# A nanobody against a Rhodobacterales pimeloyl-ACP methyl ester esterase

An isoleucine on one of the target's strands offered both its backbone and its side chain to the binder. It belonged to a pimeloyl-[acyl-carrier protein] methyl ester esterase from Rhodobacterales, at a site where hydrophobic strand and helix surfaces were bordered by charged residues. The binder was a nanobody (VHH), edited by a script, with each round built on and compared with the running best. All structures and outcomes here were computed, and none was measured.

Target sequence: MPLEDRVGHSTYWETFGHGARPALAIHCSLAHSGAWSGVAGRLADRITLTAFDLPGHGRSGDWSGEGDGLTRATEIAASFVQGRVDLIGHSFGAVVALRLAIAAREAIRTLTLIEPVLFAAAMGDPEWDNHLKETAEFGRAMAEADRNAAAAAFTDLWGTGVDWQKLNEESRREVTARIHLITATHPALFEDSGGILAPGALERLDMPVLLIRGDRSPSIVERIAENIAARLPDVGIATVPGAGHMVPVTHPHETAGLIGVNLDRG

Starting nanobody: QVQLQESGGGLVQPGGSLRLSCAASGDISNFLKMGWYRQSPGKQRELVATILNDGVTLHVYSVKGRFTISRENAKNAWYLQMNSLKPEDTGVYYCHAEISRRRNSWGQGTQVTVSS

Modelled complex:
């Protein structure tokens, strides 16, 4: 039913709301389409929000490991676009949304980027060096094939603020089972394999863009948002007080309100 | 119907400051959002800043760090503090409120001119 082949990949998707404007939302790594339920519920009379599960996530088929994961995710996201859509992305999903908007700019009515993690945008800044230090334990754990330690390190930095040890056992198992997908995003996020930062690419995005971050997220996210915003012709910036990286999950009321402002701009 | 009135515009040199005020004729405590827009010569009206009912703010990047939106529910007013003004900030500034869904109100506008 809401599971079908999209560009050769078994893809689960769901819709929320009944508003006149079609929207597409792309979840962060290690989450799934259900992560949008709080935000979508608060926008239900304004948008009809489609959210799909990225390869290897939720109820979608496993990622084969072949090809570029960002390109794959972008192709699948594009298959959900009919006419013009409001596009929303969180974390890795914001990078997919940026890539899609660059590829199909006339199909994107507004673009909302929540906690974008295009780390390459901060290369050469002090926040880059801090990020390398903050992720050193994750890197060591992955090199030693210690998935539990890697999942714990990742979650403590990027999670909802709940300590790893206080998560229920099923949640910990689900993160651990999928932590290898984080390594698969490295070329896209650290090396800009998708060409998002190429000269002229961001400057052509003439739709209204909104960048949202949590004030408690890692400092590199602020630097990324600033460096991307400096190249965008029509962009707003908002910071959600008290929020870490998982803004749309922990602060859905604030996030929906901000998205609503960006919707009014397009 | 809630009516909105801007004040605080004027002529200022580059680098100067102005504080715009929007006075509402009714209680603003339950407005969904309150904001400031501007219209520069030859351009469309554009958002400058918004404050939502929960207090979260959004500013367009070109004014981030220079302009600050705020509100005072007790006075039924919201403000735009504009520092480090540049010639490109010249335009007519309008306050705006979304009072409830599909119910909006606009002020008549106040001129801000940044010129040496």
């Amino acid at each position: 039913m809401p599971l079908e082949d999209r560009v050769g990949h078994s893809t689960y998707w769901e819709t929320f709301g009944h508003g006149a404007r079609p929207a597409l939302a792309i979840h962060c790594s290690l989450a799934h389409s259900g992560a949008w339920s709080g935000v979508a519920g608060r926008l239900a009379d304004r948008i009809t929000l489609t959210a799909f599960d990225l390869p290897g996530h939720g109820r979608s088929g496993d990622w084969s490991g072949e090809g570029d994961g960002l390109t794959r995710a972008t192709e699948i996201a594009a298959s959900f676009v009919q006419g013009r859509v409001d596009l929303i992305g969180h974390s890795f999903g914001a990078v997919v949304a940026l890539r899609l908007a660059i590829a199909a700019r006339e199909a994107i009515r507004t673009l909302t980027l929540i906690e974008p993690v295009l780390f390459a945008a901060a290369m050469g800044d002090p926040e880059w060096d801090n990020h390398l230090k903050e992720t050193a334990e994750f890197g060591r754990a992955m090199a030693e094939a210690d998935r539990n330690a890697a999942a714990a390190a990742f979650t403590d930095l990027w999670g909802t603020g709940v300590d790893w040890q206080k998560l229920n056992e099923e949640s910990r198992r689900e993160v651990t089972a999928r932590i290898h997908l984080i390594t698969a995003t490295h070329p896209a996020l650290f090396e800009d394999s998708g060409g998002i930062l190429a000269p002229g690419a961001l400057e052509r995005l003439d739709m209204p863009v909104l960048l949202i971050r949590g004030d408690r997220s890692p400092s590199i996210v602020e630097r990324i948002a600033e460096n991307i915003a400096a190249r965008l012709p029509d962009v707003g910036i908002a910071t959600v007080p008290g929020a870490g990286h998982m803004v749309p999950v922990t602060h859905p009321h604030e996030t929906a309100g901000l998205i609503g402002v960006n919707l009014d701009r397009g | 119907q809630v009516q909105l009135q801007e004040s605080g515009g004027g002529l200022v040199q580059p680098g100067g400051s102005l504080r715009l005020s929007c006075a509402a004729s009714g209680d603003i405590s339950n407005f969904l959002k309150m904001g400031w827009y501007r219209q520069s010569p030859g351009k469309q009206r554009e958002l400058v800043a918004t404050i939502l009912n929960d207090g979260v703010t959004l500013h367009v990047y070109s004014v981030k760090g220079r302009f600050t939106i705020s509100r005072e529910n007790a006075k039924n007013a919201w403000y735009l503090q504009m520092n480090s003004l540049k010639p490109e900030d010249t335009g007519v500034y309008y306050c705006h409120a979304e009072i409830s869904r599909r119910r909006n109100s606009w002020g008549q506008g106040t001129q801000v001119t940044v010129s040496s």

Numbering runs sequentially along each chain and follows no antibody scheme. In the starting model, the binder's His59 made a backbone hydrogen bond with that isoleucine, Ile237. Binder Tyr61 did likewise with target Val235, while CDR2 lay against the helix carrying target Leu258 and Val261.

## The charged rim and the strand–helix junction

In round 1, p.Arg101Gly yielded a far looser predicted binder. This CDR3 arginine had formed a salt bridge with the target's Asp45, whereas glycine held no lasting contact. Binder Leu52 also lost its packing against target Val261. The missing charge pair was the likely cause, although glycine may also have loosened the loop.

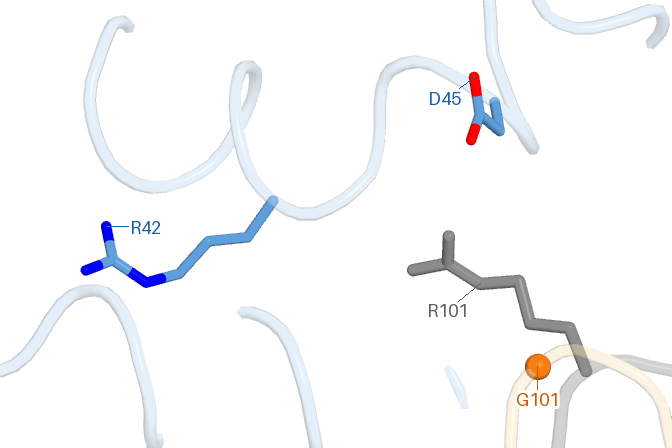
The p.Arg101Gly edit near target Arg42 and Asp45, with the old side chain in gray, the new one in orange and target residues in blue. Only one of the repeated predictions is pictured each time, with dashes for its possible hydrogen bonds; the text counts only contacts that most of the models share.

In round 2, tighter binding was computed for p.Leu58Met, which became the running best. The CDR2 leucine had rested on target Leu210, Ala238, Leu258 and Val261. Methionine kept Leu210, gave up the others and reached Arg265, while binder Arg101 came close to target Arg46. A flexible, unbranched chain may have fitted better between strand and helix, even though it touched less of the target.

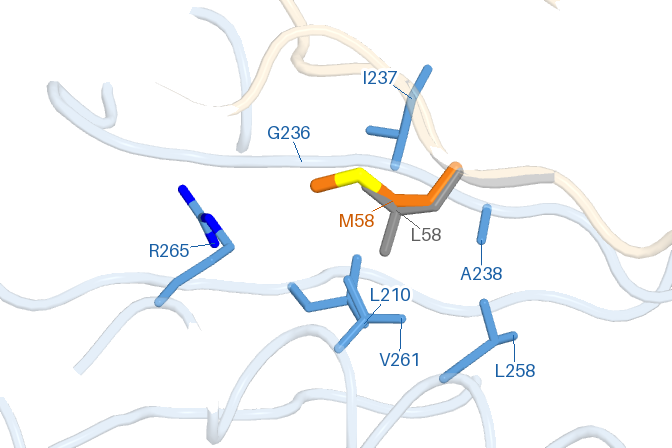
The p.Leu58Met edit among target residues including Leu210, Ala238, Leu258, Val261 and Arg265.

In round 3, predicted binding by the p.Lys33Arg variant resembled that of the running best. The CDR1 salt bridge to target Asp264 survived, and arginine added packing against Val261. Either positive side chain apparently served, and lysine stayed.

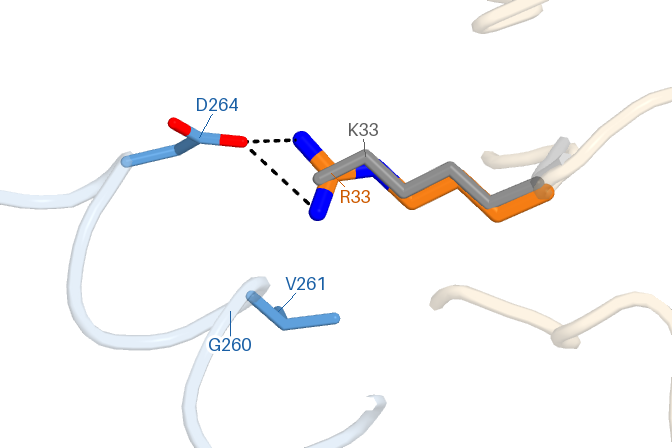
The p.Lys33Arg edit beside target Gly260, Val261 and Asp264.

In round 4, modelled recognition of the target was far poorer with p.Met58Ile. Methionine had lain against target Leu210 and Arg265, but with isoleucine the complex could not be placed reliably, so no new contacts could be read. Since leucine and methionine had both been accommodated, branching next to the backbone was a plausible problem.

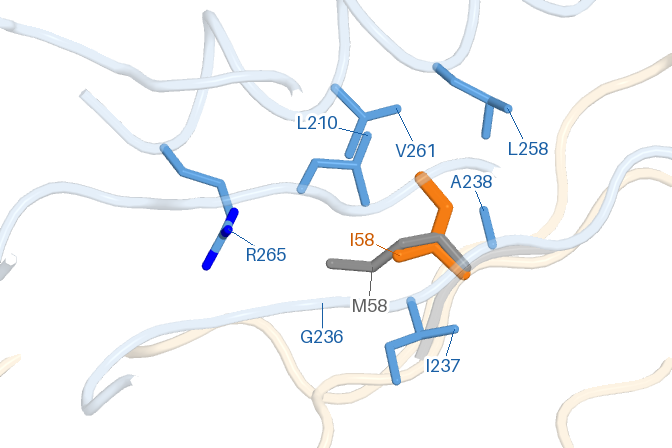
The p.Met58Ile edit with target residues including Leu210, Ile237, Val261 and Arg265.

## The helix face and the surrounding loops

In round 5, p.Phe31Trp gave a binder predicted to be equivalent to the running best. Neither aromatic ring at this CDR1 position stayed in touch with the target, so the larger one presumably had nothing to pack against. Phenylalanine was retained.

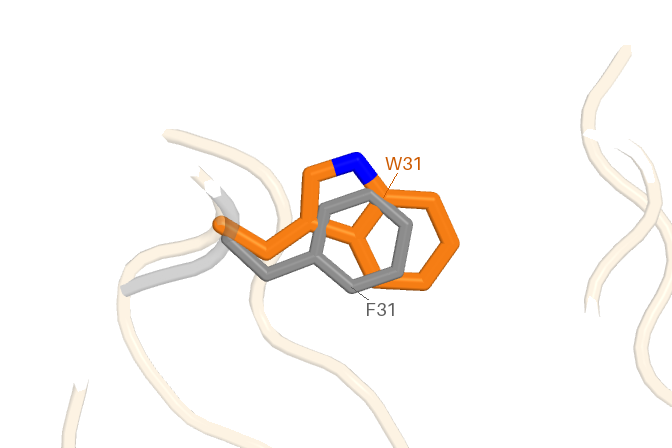
The p.Phe31Trp edit, with no target residue near enough to draw.

In round 6, essentially unaltered binding was computed for p.Thr50Val. Both side chains sat against target Val261 from CDR2, and binder Met58 picked up target Ala238. Valine has nearly the shape of threonine with a methyl in place of the hydroxyl, which suggested that size mattered more than polarity here. Threonine stayed.

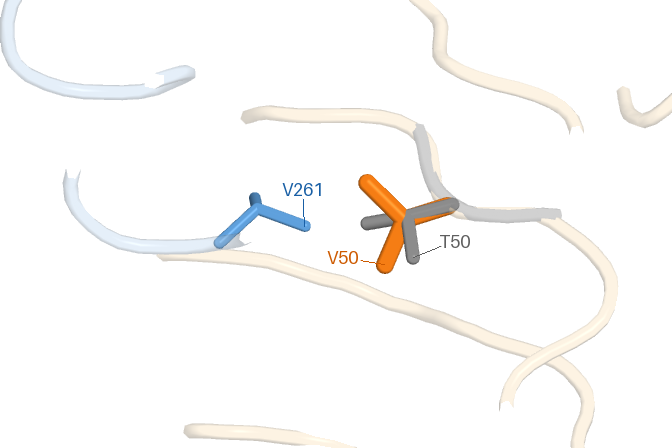
The p.Thr50Val edit against target Val261.

In round 7, predicted binding by the p.Glu98Tyr variant trailed that of the running best. The CDR3 glutamate had sat near the like-charged target Asp264, and tyrosine made no persistent contact. Binder Met58 and Tyr61 gained packing on target Ala238 and Glu226 respectively, and binder Arg101 moved away from target Arg46. Removing a repulsion would normally help, so these contacts did not explain the loss.

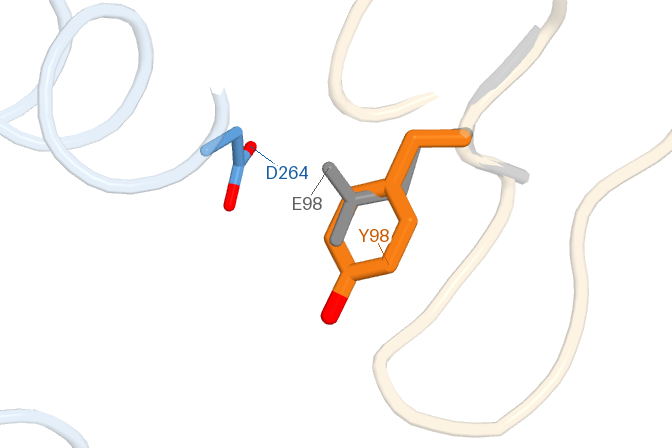
The p.Glu98Tyr edit near target Asp264.

In round 8, modelled recognition with p.Thr57Met was about equal to that of the running best. Old and new side chains at this CDR2 position only grazed target Ile237, Ala238, Thr239 and Leu258. The extra length found no firmer hold, and the edit was dropped.

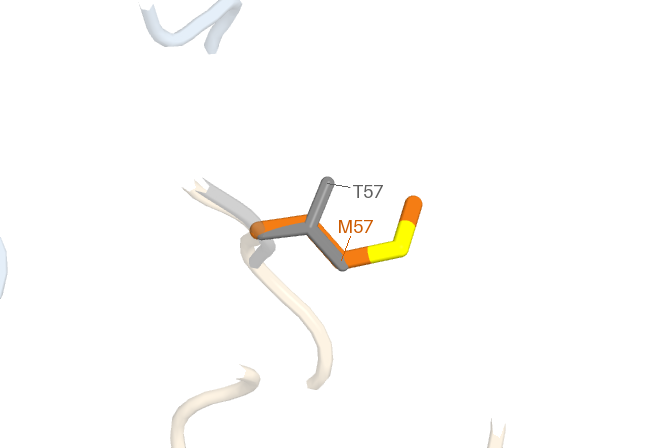
The p.Thr57Met edit, with no target residue within drawing range.

## The acidic residues around the site

In round 9, p.Arg101His yielded a looser predicted binder. Arginine had engaged target Asp45 through a salt bridge, packing and a hydrogen bond to its backbone, despite the nearby positive Arg46. Histidine kept none of this, though binder Met58 gained target Ala238. Shorter and mostly uncharged, histidine probably lacked the same reach and charge that glycine had lacked.

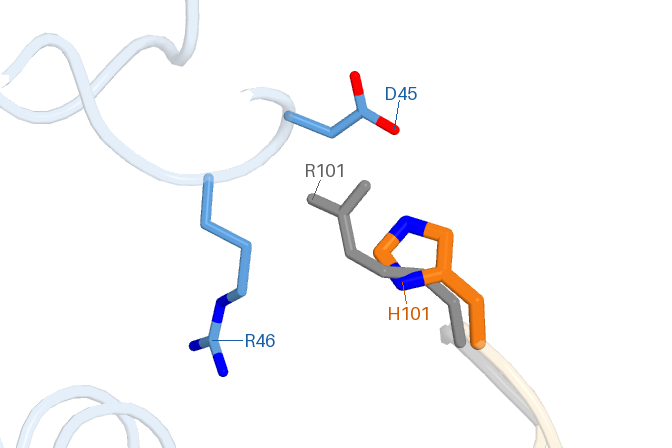
The p.Arg101His edit beside target Asp45 and Arg46.

In round 10, tighter binding was computed for p.Asp54Ser, which joined Met58 in the running best. The CDR2 aspartate had leaned on target His253 while sitting close to the negative Glu254. Serine only brushed them, and binder Leu52 lost its contact with target Val261. Relief of charge repulsion seemed to outweigh the lost packing.

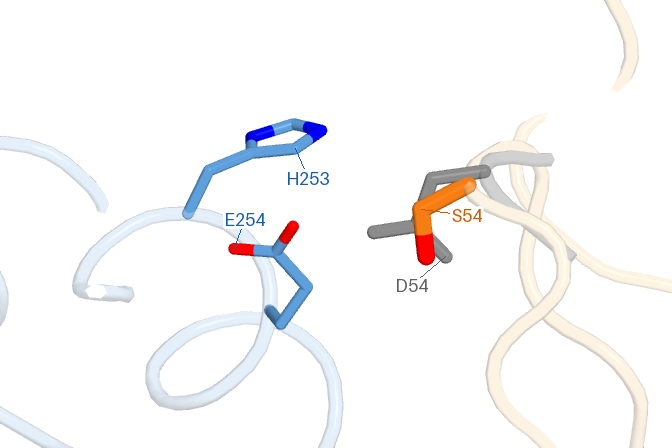
The p.Asp54Ser edit next to target His253 and Glu254.

In round 11, predicted binding by the p.Glu98Tyr variant, now built with Ser54, trailed that of the running best. Tyrosine again removed the like charge near target Asp264 without forming a contact of its own, and binder Arg101 left target Arg46. The cause remained unclear, though the glutamate may have helped to position CDR3.

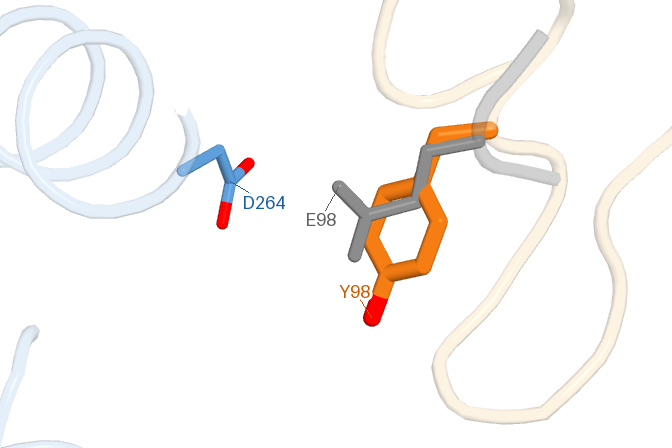
The p.Glu98Tyr edit in the Ser54 design, near target Asp264.

In round 12, modelled recognition with p.Lys33Arg was about equal to that of the running best. As in round 3, arginine preserved the salt bridge to target Asp264 and also touched Val261. The added contact brought no clear benefit, so lysine remained.

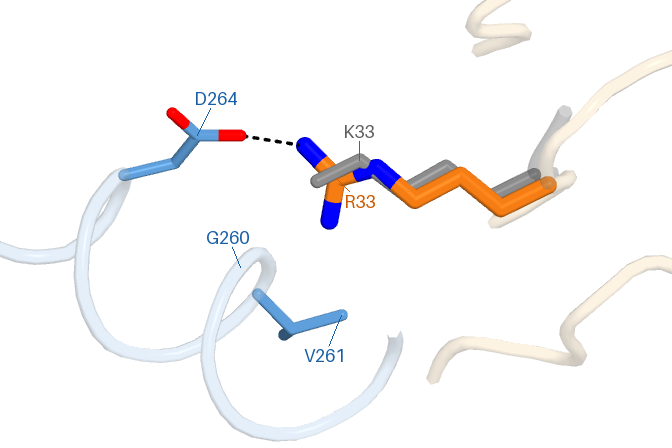
The p.Lys33Arg edit in the Ser54 design, beside target Gly260, Val261 and Asp264.

In round 13, p.Arg103Glu gave a binder predicted to match the running best, and was not kept. Neither residue at this CDR3 position engaged the target, which probably explained why a full charge reversal mattered so little. Nearby, binder Arg101 shifted its packing from target Arg46 to Asp45.

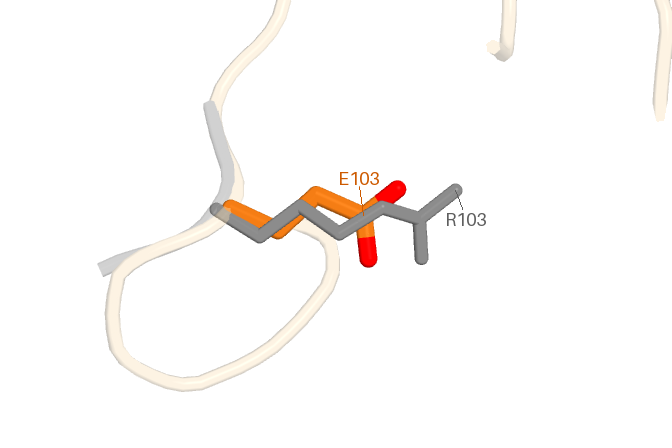
The p.Arg103Glu edit, with no target residue close enough to show.

## Along the helix from Glu254 to Asp264

In round 14, essentially unaltered binding was computed for p.Val56Pro. Proline covered target Glu254 and Leu258 as the CDR2 valine had, and binder Met58 added target Ala238. A compact nonpolar side chain appeared sufficient, and the loop evidently tolerated the ring. Valine stayed.

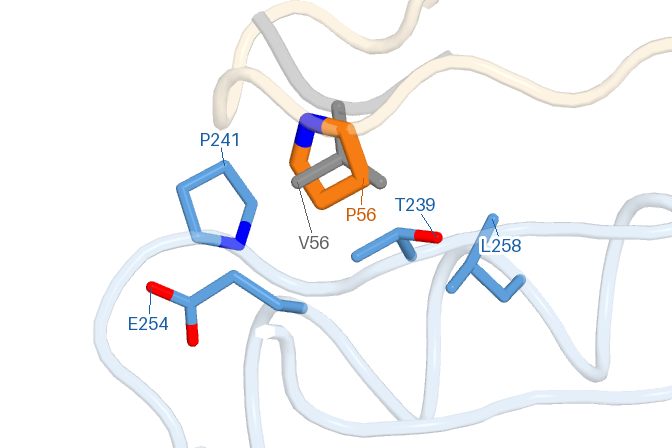
The p.Val56Pro edit among target Thr239, Pro241, Glu254 and Leu258.

In round 15, predicted binding by the p.Lys33Trp variant trailed that of the running best. Tryptophan spread over target Gly260, Val261 and Asp264 but could not form the salt bridge. Binder Arg101 left target Arg46 for closer contact with Asp45, and binder Met58 gained target Ala238. Given that arginine had been tolerated, the lost positive charge was the likeliest cause.

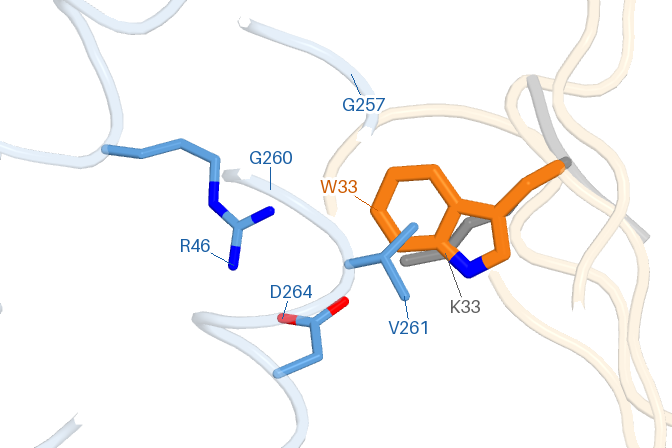
The p.Lys33Trp edit with target residues including Gly260, Val261 and Asp264.

In round 16, modelled recognition was poorer with p.Leu52Ser. The CDR2 leucine had covered target Gly257 and Leu258, and serine held on to neither. Binder Lys33 and Met58 gained target Val261 and Ala238 respectively, while binder Arg101 lost target Arg46. A glycine leaves a flat patch on a helix, which a small polar side chain probably could not cover.

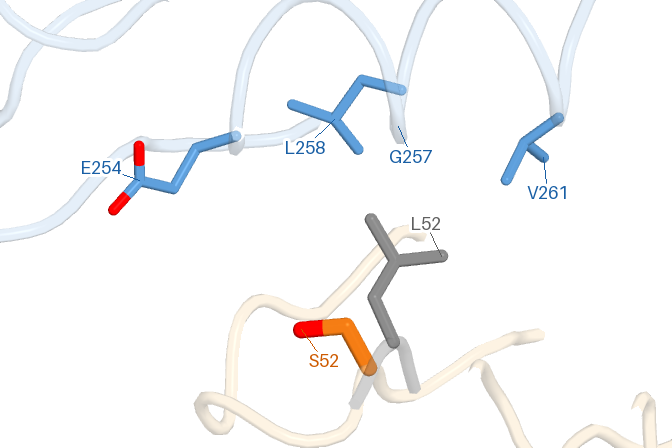
The p.Leu52Ser edit facing target Glu254, Gly257, Leu258 and Val261.

In round 17, p.Thr50Trp yielded a far looser predicted binder. Tryptophan still touched target Val261, as threonine had. Binder Met58 gained target Gly236 and Ala238, and binder Arg101 stopped packing on target Arg46. These contacts alone did not explain so large a drop, but the tolerance of valine suggested that the bulky ring crowded a tight space.

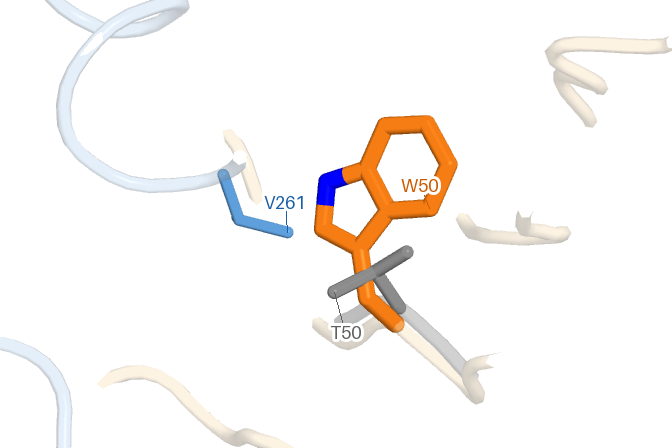
The p.Thr50Trp edit against target Val261.

## The whole interface

The best design overall carried p.Leu58Met and p.Asp54Ser. It was predicted to bind far better than the starting nanobody, and its interface was modelled with confidence.

Final nanobody: QVQLQESGGGLVQPGGSLRLSCAASGDISNFLKMGWYRQSPGKQRELVATILNSGVTMHVYSVKGRFTISRENAKNAWYLQMNSLKPEDTGVYYCHAEISRRRNSWGQGTQVTVSS

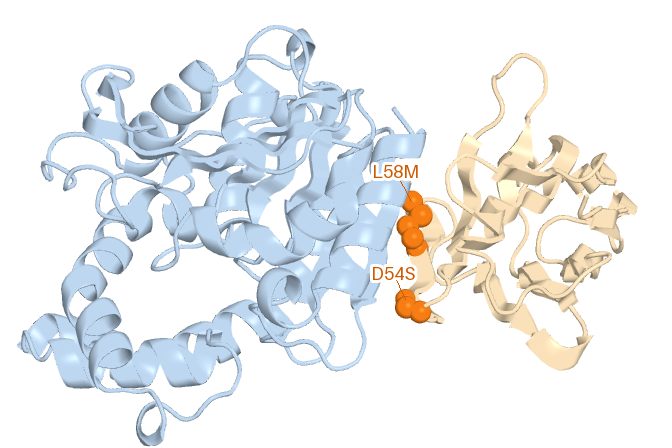
The final complex, with the target in pale blue, the binder in pale orange and the side chains changed from the start as orange spheres.

The predictions favored long, positive side chains at binder positions 101 and 33: arginine facing target Asp45, and lysine or arginine facing target Asp264. On the hydrophobic surface, they favored methionine at binder position 58, leucine at 52 and compact residues at 50 and 56. Near target Glu254, a small neutral serine at binder position 54 was preferred to aspartate.

The binder's His59, Tyr61 and Lys64 held the target's Val235–Ile237 strand and Glu226, and its Leu47 rested on target Arg265, but none was edited, so their preferences remained untested. Edits at binder positions 31, 57 and 103, which had little or no contact, made no clear difference.

The predictions disfavored isoleucine at binder position 58, tryptophan at 50, serine at 52 and any loss of the salt bridges at 33 or 101. They also disfavored tyrosine in place of binder Glu98, so a like-charge pair was not always worth removing.